Substitutions in an antibody Fv against a Lactococcus Ig domain-containing protein

The binder covered a surface made of two strand segments, a short helical stretch and nearby loops, including the end of the target chain. The target was an Ig domain-containing protein from Lactococcus, possibly a single domain of it.

Target sequence: MESLKISLINLSNGLTNSNSHIQYQGYVQNIGWQNPVQDGTIAGTIGNNLRLEALKINLTGNISKYFSISYRAHVENIGWEPFVTDGIISGTVGKGLRIEAIEIQITLK

Starting Fv: VH: QVKLVESGGGVVQPGRSLRLSCEASGFTFSDKGMHWVRQAPGKGLEWVAVIGPDNEFKYYADSVKGRFTISRDNSKNTVFMQMDSLRAEDTAVYYCHRYYLLRDYPEDYWGQGTLVTVSS VL: DIQMTQSPSTLSASVGDRVTITCRASQFFSLRSAWYQQKPGKAPKLLIYKVSNLESGVPSRFSGSGSETHFTLTISSLQPDDVATYYCQEHGLVSYTFGQGTKVEIK

Here is the predicted structure of the unmutated complex.
């Protein structure tokens, strides 16, 4: 995996897109942590053959008052890591191991 | 030890009101959403309402919308349900329910229920 | 507005039998389906969460499986203690939907 995009869709009343965001940040081979991005912006790189090695995900705005986000990475040679929440790192840093898959879920607090 | 205790059930005539309470203990209540689930005698489970950690985030089943109001008092660790314009089909045991999947660990807590009977 | 259709409504089997209960959702929600056991006069008890994860303290003869809209609860060898009503549940973003229940009896 070299890049990904994450978006919120089908939000209910009171959770309109204007004040509810999904924010995420990738750790990229040879670059390190990129700046956080949100709402469908690319994390990672395209066409540079650089691994995405770790990820942080959190909710911001109105949705974050009522919902938690939890996620886990499937990491090269390790397998599935335990679920983490709300901006905690999933994946590895400084080991040269790629993220192979991601599982994400949103849960009412 | 987590404990949910419902109260306020009883027998009432159609069109009347009741107020249910659910007092919580054994976990941090003020940052958690809470649900009401009901079960008519001899019938299945029906979700009724949810309230978020504050009194602003509330959702209702269509069958009770406009008649029932969920609320909470975080200083008393209590969830309420004001039930107005009660109908015979509202006859049920009402459960206070806490459900939350944090990572791989579910929080699934039920009270013992309080019976509401709506009859002429 | 998810509909949950559970089958069968009543199941009668012998001790030691393999029992399967099925549940179908009218549309895909998520992989957060759950199964509950309820005995008369008691609150429901969680058995299975997130399709196939066994809740702590639940006997290993219980298992869950499924995909987007089809879910199953299996009891590999029915025991007398398993006589109960079973409900599937699907989680929406803010609400749940329960199946209508399956009453399991010993012959």
């Amino acid at each position: 995996m070299e890049s990904l995009k994450i978006s919120l869709i089908n939000l209910s009343n009171g959770l309109t897109n204007s004040n509810s965001h999904i924010q995420y940040q990738g750790y990229v081979q040879n670059i390190g942590w990129q700046n956080p991005v949100q709402d469908g912006t690319i994390a990672g790189t395209i066409g540079n053959n650089l691994r995405l090695e770790a990820l942080k995900i959190n909710l911001t705005g109105n949705i974050s008052k009522y919902f938690s986000i939890s996620y886990r990475a499937h990491v090269e040679n390790i397998g599935w890591e335990p679920f983490v929440t709300d901006g905690i790192i999933s994946g590895t840093v400084g080991k040269g191991l790629r993220i192979e898959a991601i599982e994400i879920q949103i849960t009412l607090k | 030890q987590v404990k949910l205790v419902e109260s306020g059930g009883g027998v009432v005539q159609p069109g009347r009101s009741l107020r249910l309470s659910c007092e919580a203990s054994g976990f941090t209540f003020s940052d958690k959403g809470m649900h009401w689930v009901r079960q008519a005698p001899g019938k299945g489970l029906e979700w009724v309402a949810v309230i978020g950690p504050d009194n602003e985030f509330k959702y209702y089943a269509d069958s009770v919308k406009g008649r029932f109001t969920i609320s909470r008092d975080n200083s008393k660790n209590t969830v309420f349900m004001q039930m107005d314009s009660l109908r015979a089909e509202d006859t049920a045991v009402y459960y206070c329910h806490r459900y939350y999947l944090l990572r791989d660990y579910p929080e699934d807590y039920w009270g013992q229920g309080t019976l509401v009977t709506v009859s002429s | 507005d998810i509909q949950m259709t559970q089958s069968p409504s009543t199941l009668s089997a012998s001790v030691g039998d393999r029992v399967t209960i099925t549940c179908r959702a009218s549309q895909f929600f998520s992989l957060r389906s759950a199964w509950y056991q309820q005995k008369p006069g008691k609150a429901p008890k969680l058995l299975i969460y997130k399709v196939s994860n066994l809740e702590s303290g639940v006997p290993s003869r219980f298992s869950g499986s499924g995909s987007e809209t089809h879910f199953t609860l299996t009891i590999s060898s029915l025991q007398p203690d398993d006589v109960a009503t079973y409900y599937c549940q699907e989680h929406g973003l803010v609400s749940y939907t329960f199946g209508q229940g399956t009453k399991v009896e010993i012959k």

Numbering is sequential along each chain, rather than by an antibody scheme. Binder residues are marked heavy or light, and all others belong to the target. At the start, heavy CDR-H2 lay over Y66 and F67, CDR-H3 reached from F83 to K109, and the light chain met F67 and I106. All structures and outcomes came from computational prediction, with nothing measured in an assay. Each round was built on, and compared with, the best design so far.

Round 1. Heavy D31E lengthened an acidic CDR-H1 side chain that only grazed K109. Predicted affinity was essentially unchanged, and the aspartate stayed. Glutamate remained just as marginal, so its extra reach apparently produced no useful pairing with the lysine.

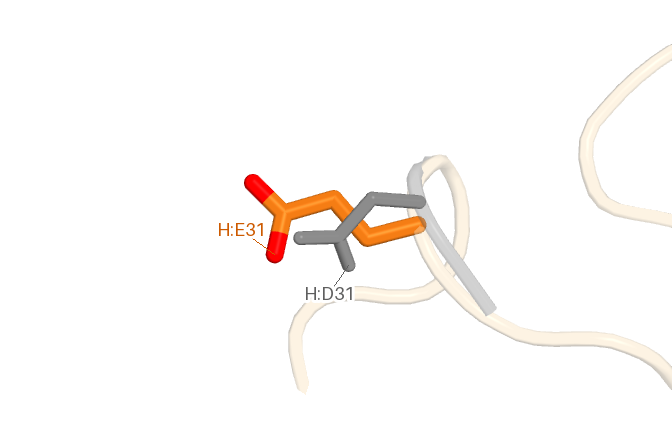
Heavy D31E, with no target residue near enough to draw; close-ups show the old side chain in gray, the new one in orange and target residues in blue. In every panel, a dashed line is a polar contact in that particular model; a bond that most other predictions lack is treated as absent in the text.

Round 2. Heavy G33D added a charged side chain to a CDR-H1 residue that formed a backbone-to-backbone hydrogen bond with K109. The variant came out far behind in the prediction and was discarded. It could not be placed reliably on the target. A carboxylate may have been costly to bury beside L108 and the end of the target chain.

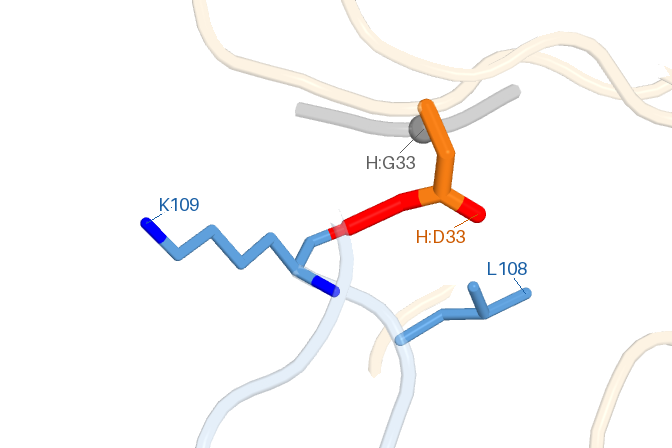
Heavy G33D with target L108 and K109.

Round 3. Heavy F57W enlarged a ring that rested against L15, Y66, F67 and L108, while heavy Y100G removed one that hydrogen-bonded to S68 and lay along T107, L108 and K109. The pair was computed to be unfavorable and was dropped. The binding mode became uncertain. Crowding by tryptophan or loss of the tyrosine's broad contact could each have been responsible.

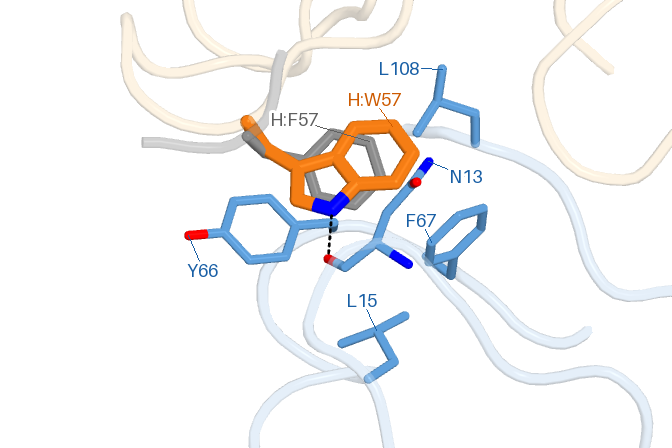
Heavy F57W with target N13, L15, Y66, F67 and L108.

Round 4. Heavy R103K exchanged basic residues in CDR-H3, where arginine leaned on F83 and made a backbone hydrogen bond with Q105. The change was predicted to be harmless but no improvement, and was not kept. Lysine merely brushed T85, while heavy Y59 gained contact with G14. The arginine's contacts therefore seemed dispensable or easily offset.

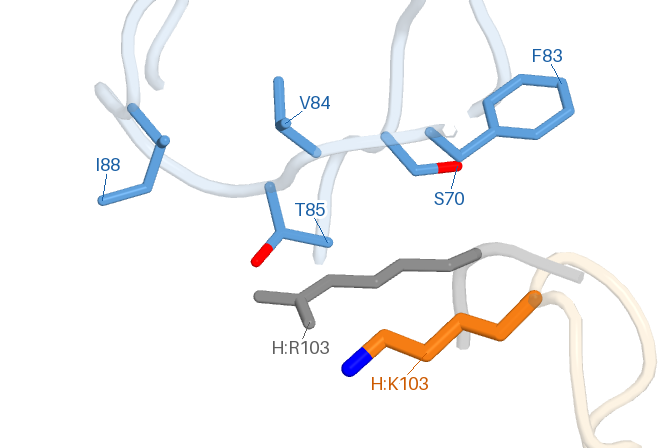
Heavy R103K with target S70, F83, V84, T85 and I88.

Round 5. Heavy G33S put a small hydroxyl side chain on the residue whose backbone bonded to K109. Predicted affinity rose, and this became the best design so far. Serine preserved that bond, added another to the K109 backbone and nestled against L108. Unlike aspartate, it probably suited this tight spot by offering a hydrogen bond without a charge.

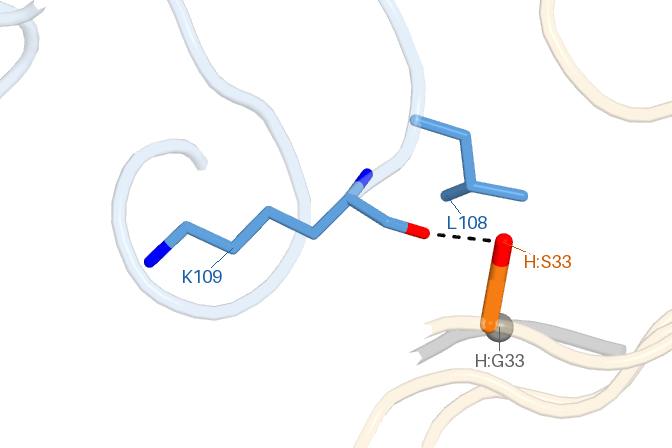
Heavy G33S with target L108 and K109.

Round 6. Heavy S33Y replaced the serine that engaged L108 and K109, and heavy D54E extended an aspartate that touched and hydrogen-bonded to Y66. Together they were predicted to be very harmful, and neither was retained. No dependable arrangement of the complex emerged. Tyrosine was plausibly too bulky for the serine's place, although the glutamate may have contributed.

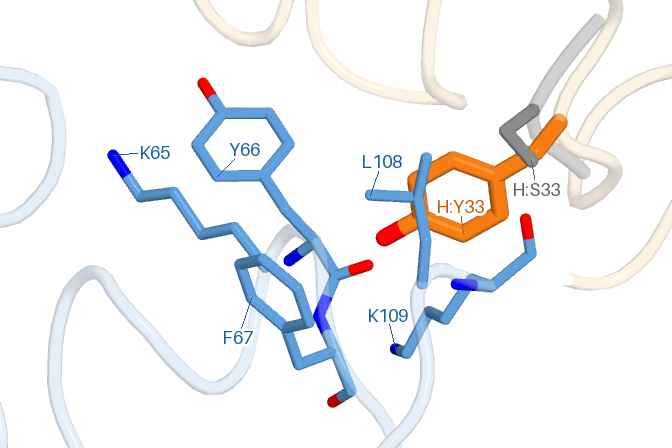
Heavy S33Y, laid onto the earlier design's pose, with target K65, Y66, F67, L108 and K109.

Round 7. Heavy V50T, heavy D54V and light L93P altered, respectively, a faint contact with L108, the hydrogen bond to Y66 and a nonpolar contact with F67. Predicted affinity fell sharply, and the set was rejected. The variant's position on the target was unresolved. Valine's side chain cannot hydrogen-bond and proline could have distorted CDR-L3, but the individual effects were not separated.

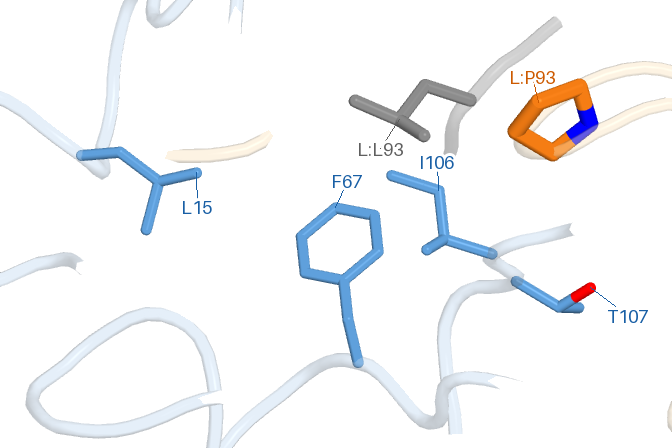
Light L93P with target L15, F67, I106 and T107.

Round 8. Heavy S33L, D54E and Y100G replaced the serine at L108 and K109, the aspartate at Y66, and the tyrosine spanning S68, T107 and L108. This variant came out behind in the prediction and was set aside. Leucine lay against Y66 and L108 but lost the K109 bonds, glutamate made no lasting contact, and glycine only skimmed L108 and K109. Heavy E56 took over bonding to Y66 and light R32 reached Q105, while light V94 left F67. The new contacts apparently did not repay the losses.

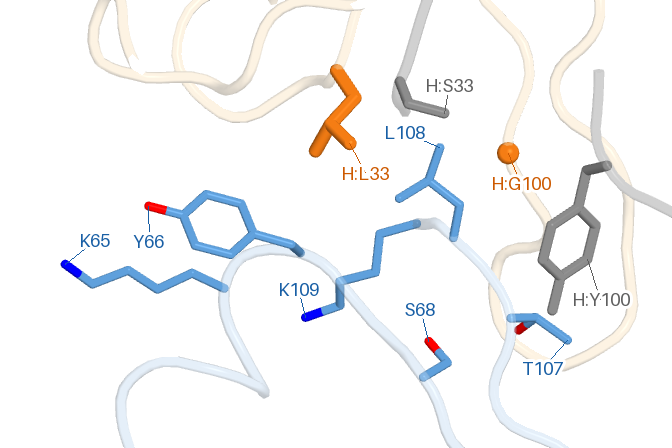
Heavy S33L and Y100G with target K65, Y66, S68, T107, L108 and K109.

Round 9. Light L93I moved the branch point of a CDR-L3 side chain that sat against F67. It was computed to be neutral, so leucine remained. Isoleucine held the same contact, while heavy Y100 settled against S68 and light K50 against F83. Either aliphatic shape seemed adequate beside the F67 ring.

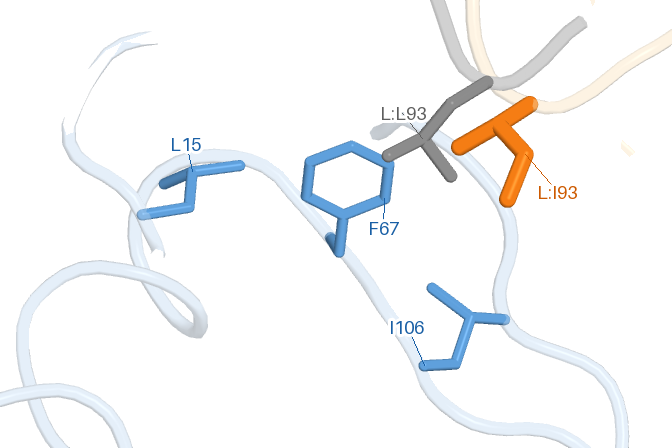
Light L93I with target L15, F67 and I106.

Round 10. Heavy P53I replaced a proline lying on Y66, heavy R103G removed an arginine by then hydrogen-bonded to T85, and light F29H changed a residue with no stable target contact. The combination came out ahead in the prediction, and all three were carried forward. Isoleucine covered both K65 and Y66, heavy D54 gained a salt bridge with K65, and heavy Y59 bonded to the N13 backbone. Glycine lightly touched S70, F83 and Q105, and histidine stayed clear. A closer fit of CDR-H2 to the helical stretch was a plausible cause, though no substitution was tested alone.

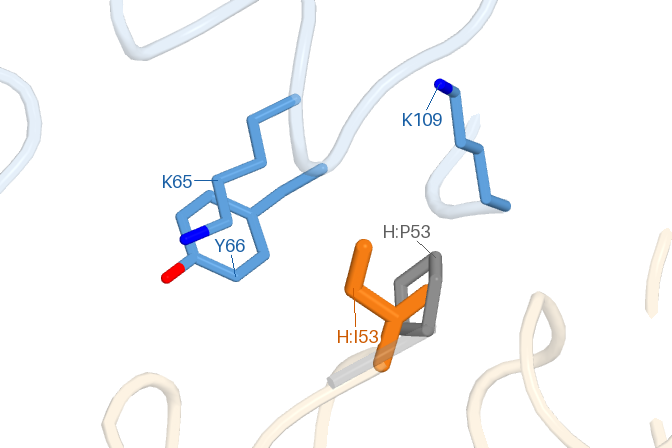
Heavy P53I with target K65, Y66 and K109.

Round 11. Heavy S33L exchanged the serine at L108 and K109 for leucine, and heavy F57L removed the ring contacting Y66, F67 and L108. The pair was computed to be strongly unfavorable and went no further. The model found no convincing placement. Since a variant with heavy L33 had still docked in round 8, losing the ring may have added to the damage, but the backgrounds differed.

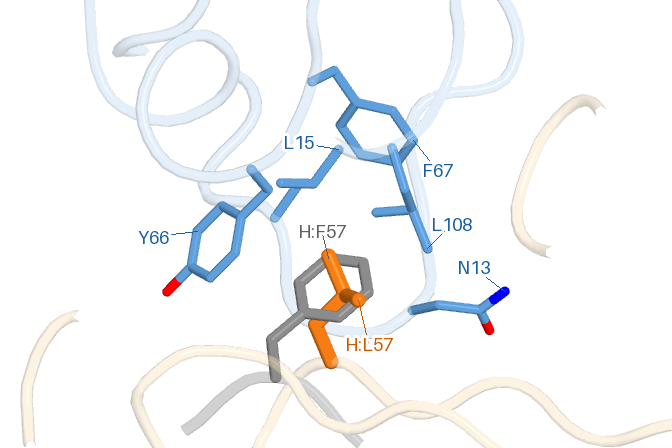
Heavy F57L with target N13, L15, Y66, F67 and L108.

Round 12. Heavy E56D shortened a side chain at the fringe of Y66, and heavy P106I replaced a CDR-H3 proline that had no persistent target contact. Predicted affinity rose, and both entered the best design so far. Aspartate was still peripheral to Y66, and isoleucine did not engage the target. The contacts did not explain the gain; a change in loop conformation was one possibility.

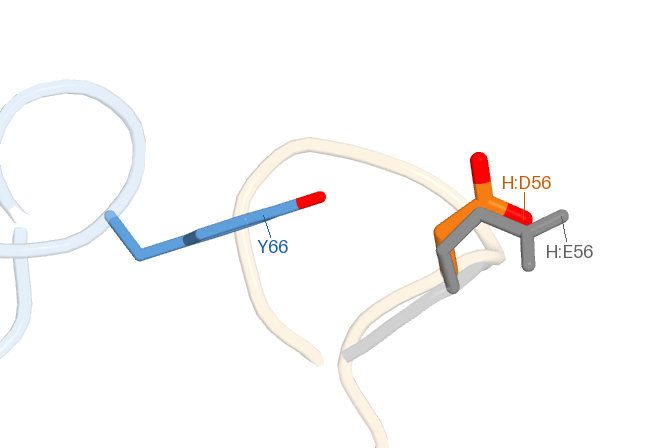
Heavy E56D with target Y66.

Round 13. Heavy T28N, light L31N and light S52T changed loop residues that made no consistent contact with the target. The prediction put the variant level with its parent, which was retained. The new polar side chains also stayed off the target, probably too distant to find hydrogen-bond partners there.

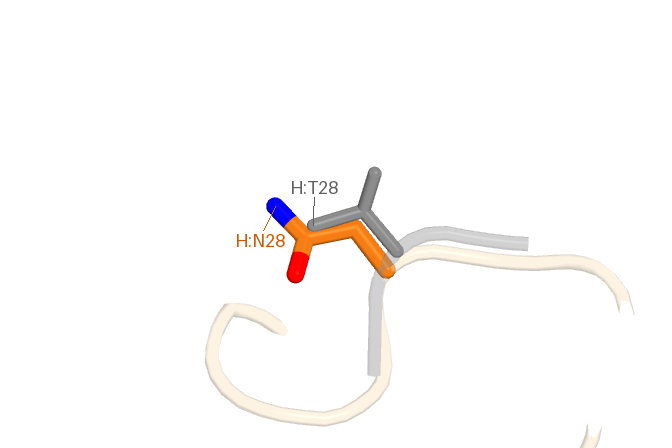
Heavy T28N, with no target residue close enough to draw.

Round 14. Light H29D, L31N and V51L altered CDR-L1 and CDR-L2 positions outside the contact surface. Predicted affinity hardly moved, and none was adopted. The replacements formed no lasting contacts either, which suggested that even an added negative charge mattered little there.

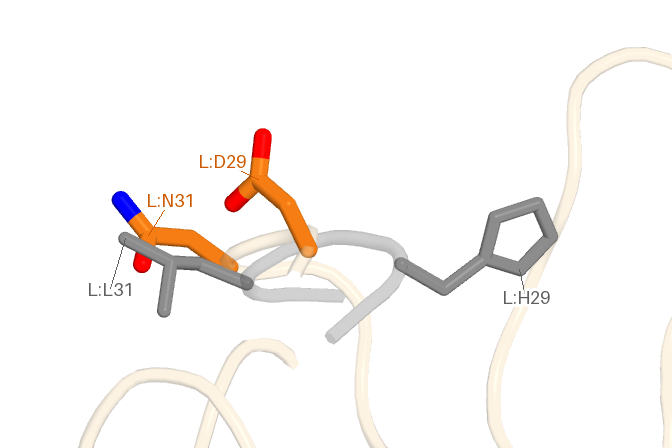
Light L31N and H29D, with no target residue within drawing range.

Round 15. Heavy D31W placed a large ring where aspartate had grazed K109, and heavy S33I replaced the serine that touched L108 and bonded to K109. The variant fell far behind in the prediction and was abandoned. Isoleucine still met L108 but lacked the K109 bonds, and tryptophan found no steady partner. The binder shifted, taking heavy I53 off K65 and Y66 and ending the packing of heavy D54 on Y66. Branched bulk at heavy position 33 may have displaced CDR-H2, though a role for tryptophan was not excluded.

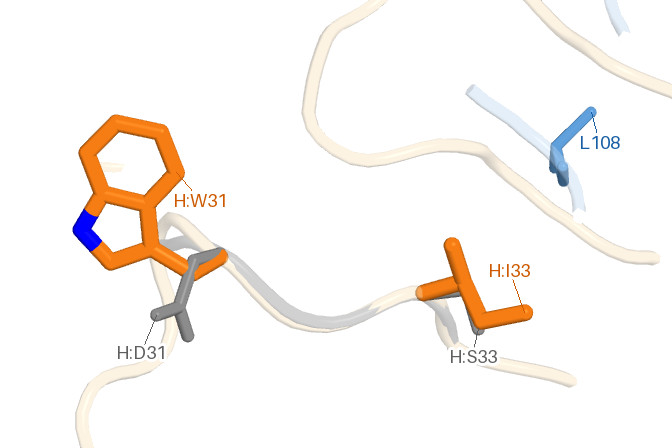
Heavy S33I and D31W with target L108, the old binder laid onto the new pose.

Round 16. Heavy D31E, at the edge of K109, was combined with light L31N and H91A, at positions that did not engage the target. The set was predicted to be neither helpful nor harmful and was not kept. Glutamate again only brushed K109, and the light-chain replacements stayed out of contact, consistent with a largely undisturbed interface.

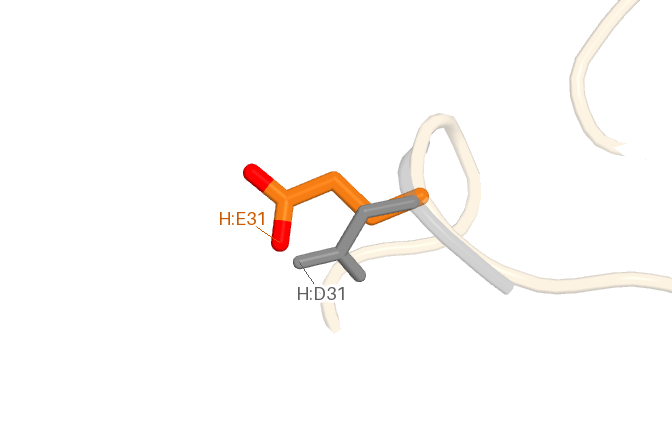
Heavy D31E, with no target residue near enough to show.

Round 17. Light Y96L removed a CDR-L3 ring that had no regular contact with the target. The computed effect was negligible, and tyrosine stayed. Leucine did not engage the target either, so the interface appeared not to depend on an aromatic residue here.

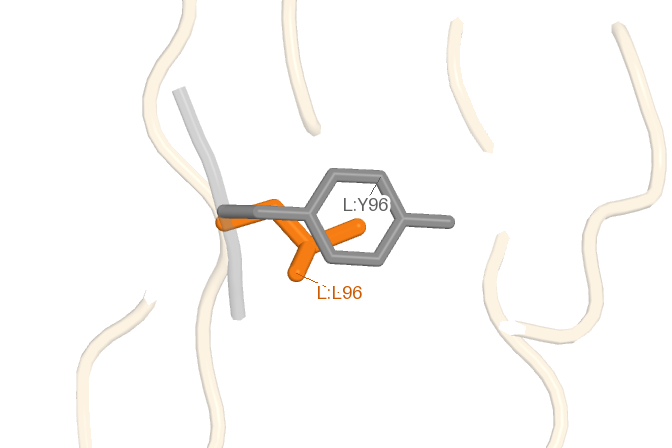
Light Y96L, with no target residue close enough to appear.

Round 18. Heavy T28N, light H29D and light L31N regrouped earlier substitutions at positions away from the target. Predicted affinity stayed about the same, leaving the best design so far in place. None of the new side chains made a stable contact, in agreement with rounds 13 and 14.

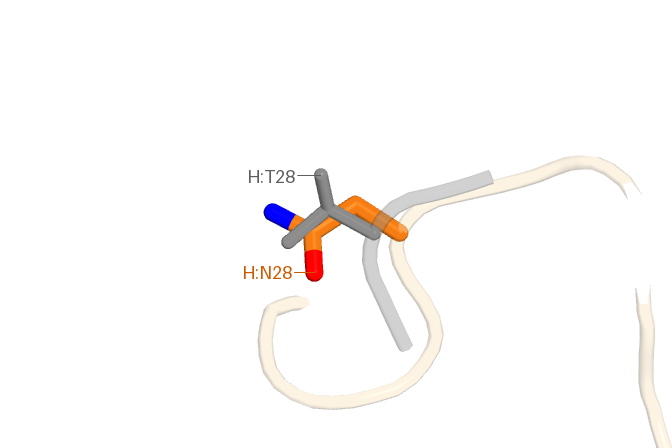
Heavy T28N, shown without target residues because none was close enough.

The best design overall came from round 12 and carried heavy G33S, P53I, E56D, R103G and P106I, with light F29H. It came out far ahead of the start in the prediction, although its modelled interface was only moderately confident.

Final Fv: VH: QVKLVESGGGVVQPGRSLRLSCEASGFTFSDKSMHWVRQAPGKGLEWVAVIGIDNDFKYYADSVKGRFTISRDNSKNTVFMQMDSLRAEDTAVYYCHRYYLLGDYIEDYWGQGTLVTVSS VL: DIQMTQSPSTLSASVGDRVTITCRASQFHSLRSAWYQQKPGKAPKLLIYKVSNLESGVPSRFSGSGSETHFTLTISSLQPDDVATYYCQEHGLVSYTFGQGTKVEIK

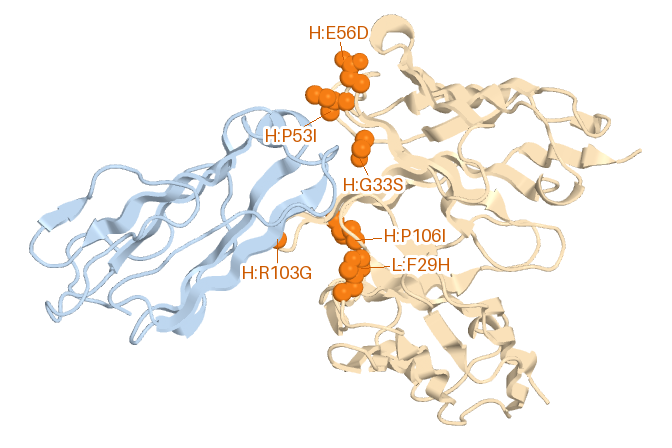
The final complex, with the target in pale blue, the binder in pale orange and side chains that differ from the start as orange spheres.

The predictions favored a binder that combined hydrogen bonds to the target's terminal segment with nonpolar cover of L15, Y66, F67 and L108. The clearest preference was for a small, neutral hydrogen-bonding residue at heavy position 33, where serine met L108 and the K109 backbone. Aspartate there was computed to be very harmful, and every variant with leucine, isoleucine or tyrosine fell behind, though always alongside other substitutions.

The favored design also kept aromatic rings at heavy F57, against that nonpolar patch, and heavy Y100, across S68 and T107 to K109. Aliphatic heavy I53 and acidic heavy D54 complemented K65 and Y66. These preferences rested on combined substitutions and were less certain. Light position 93 accepted leucine or isoleucine beside F67, and heavy position 103 did not need arginine. Heavy R98, heavy Y59 and light R32 bonded to the target backbone, while heavy L102 and light V94 added nonpolar contact, but none of these was varied.

The predictions argued against charge or bulk at heavy position 33, and against combinations that replaced heavy D54, F57 or Y100. Changes confined to positions outside the contact surface offered no computed benefit.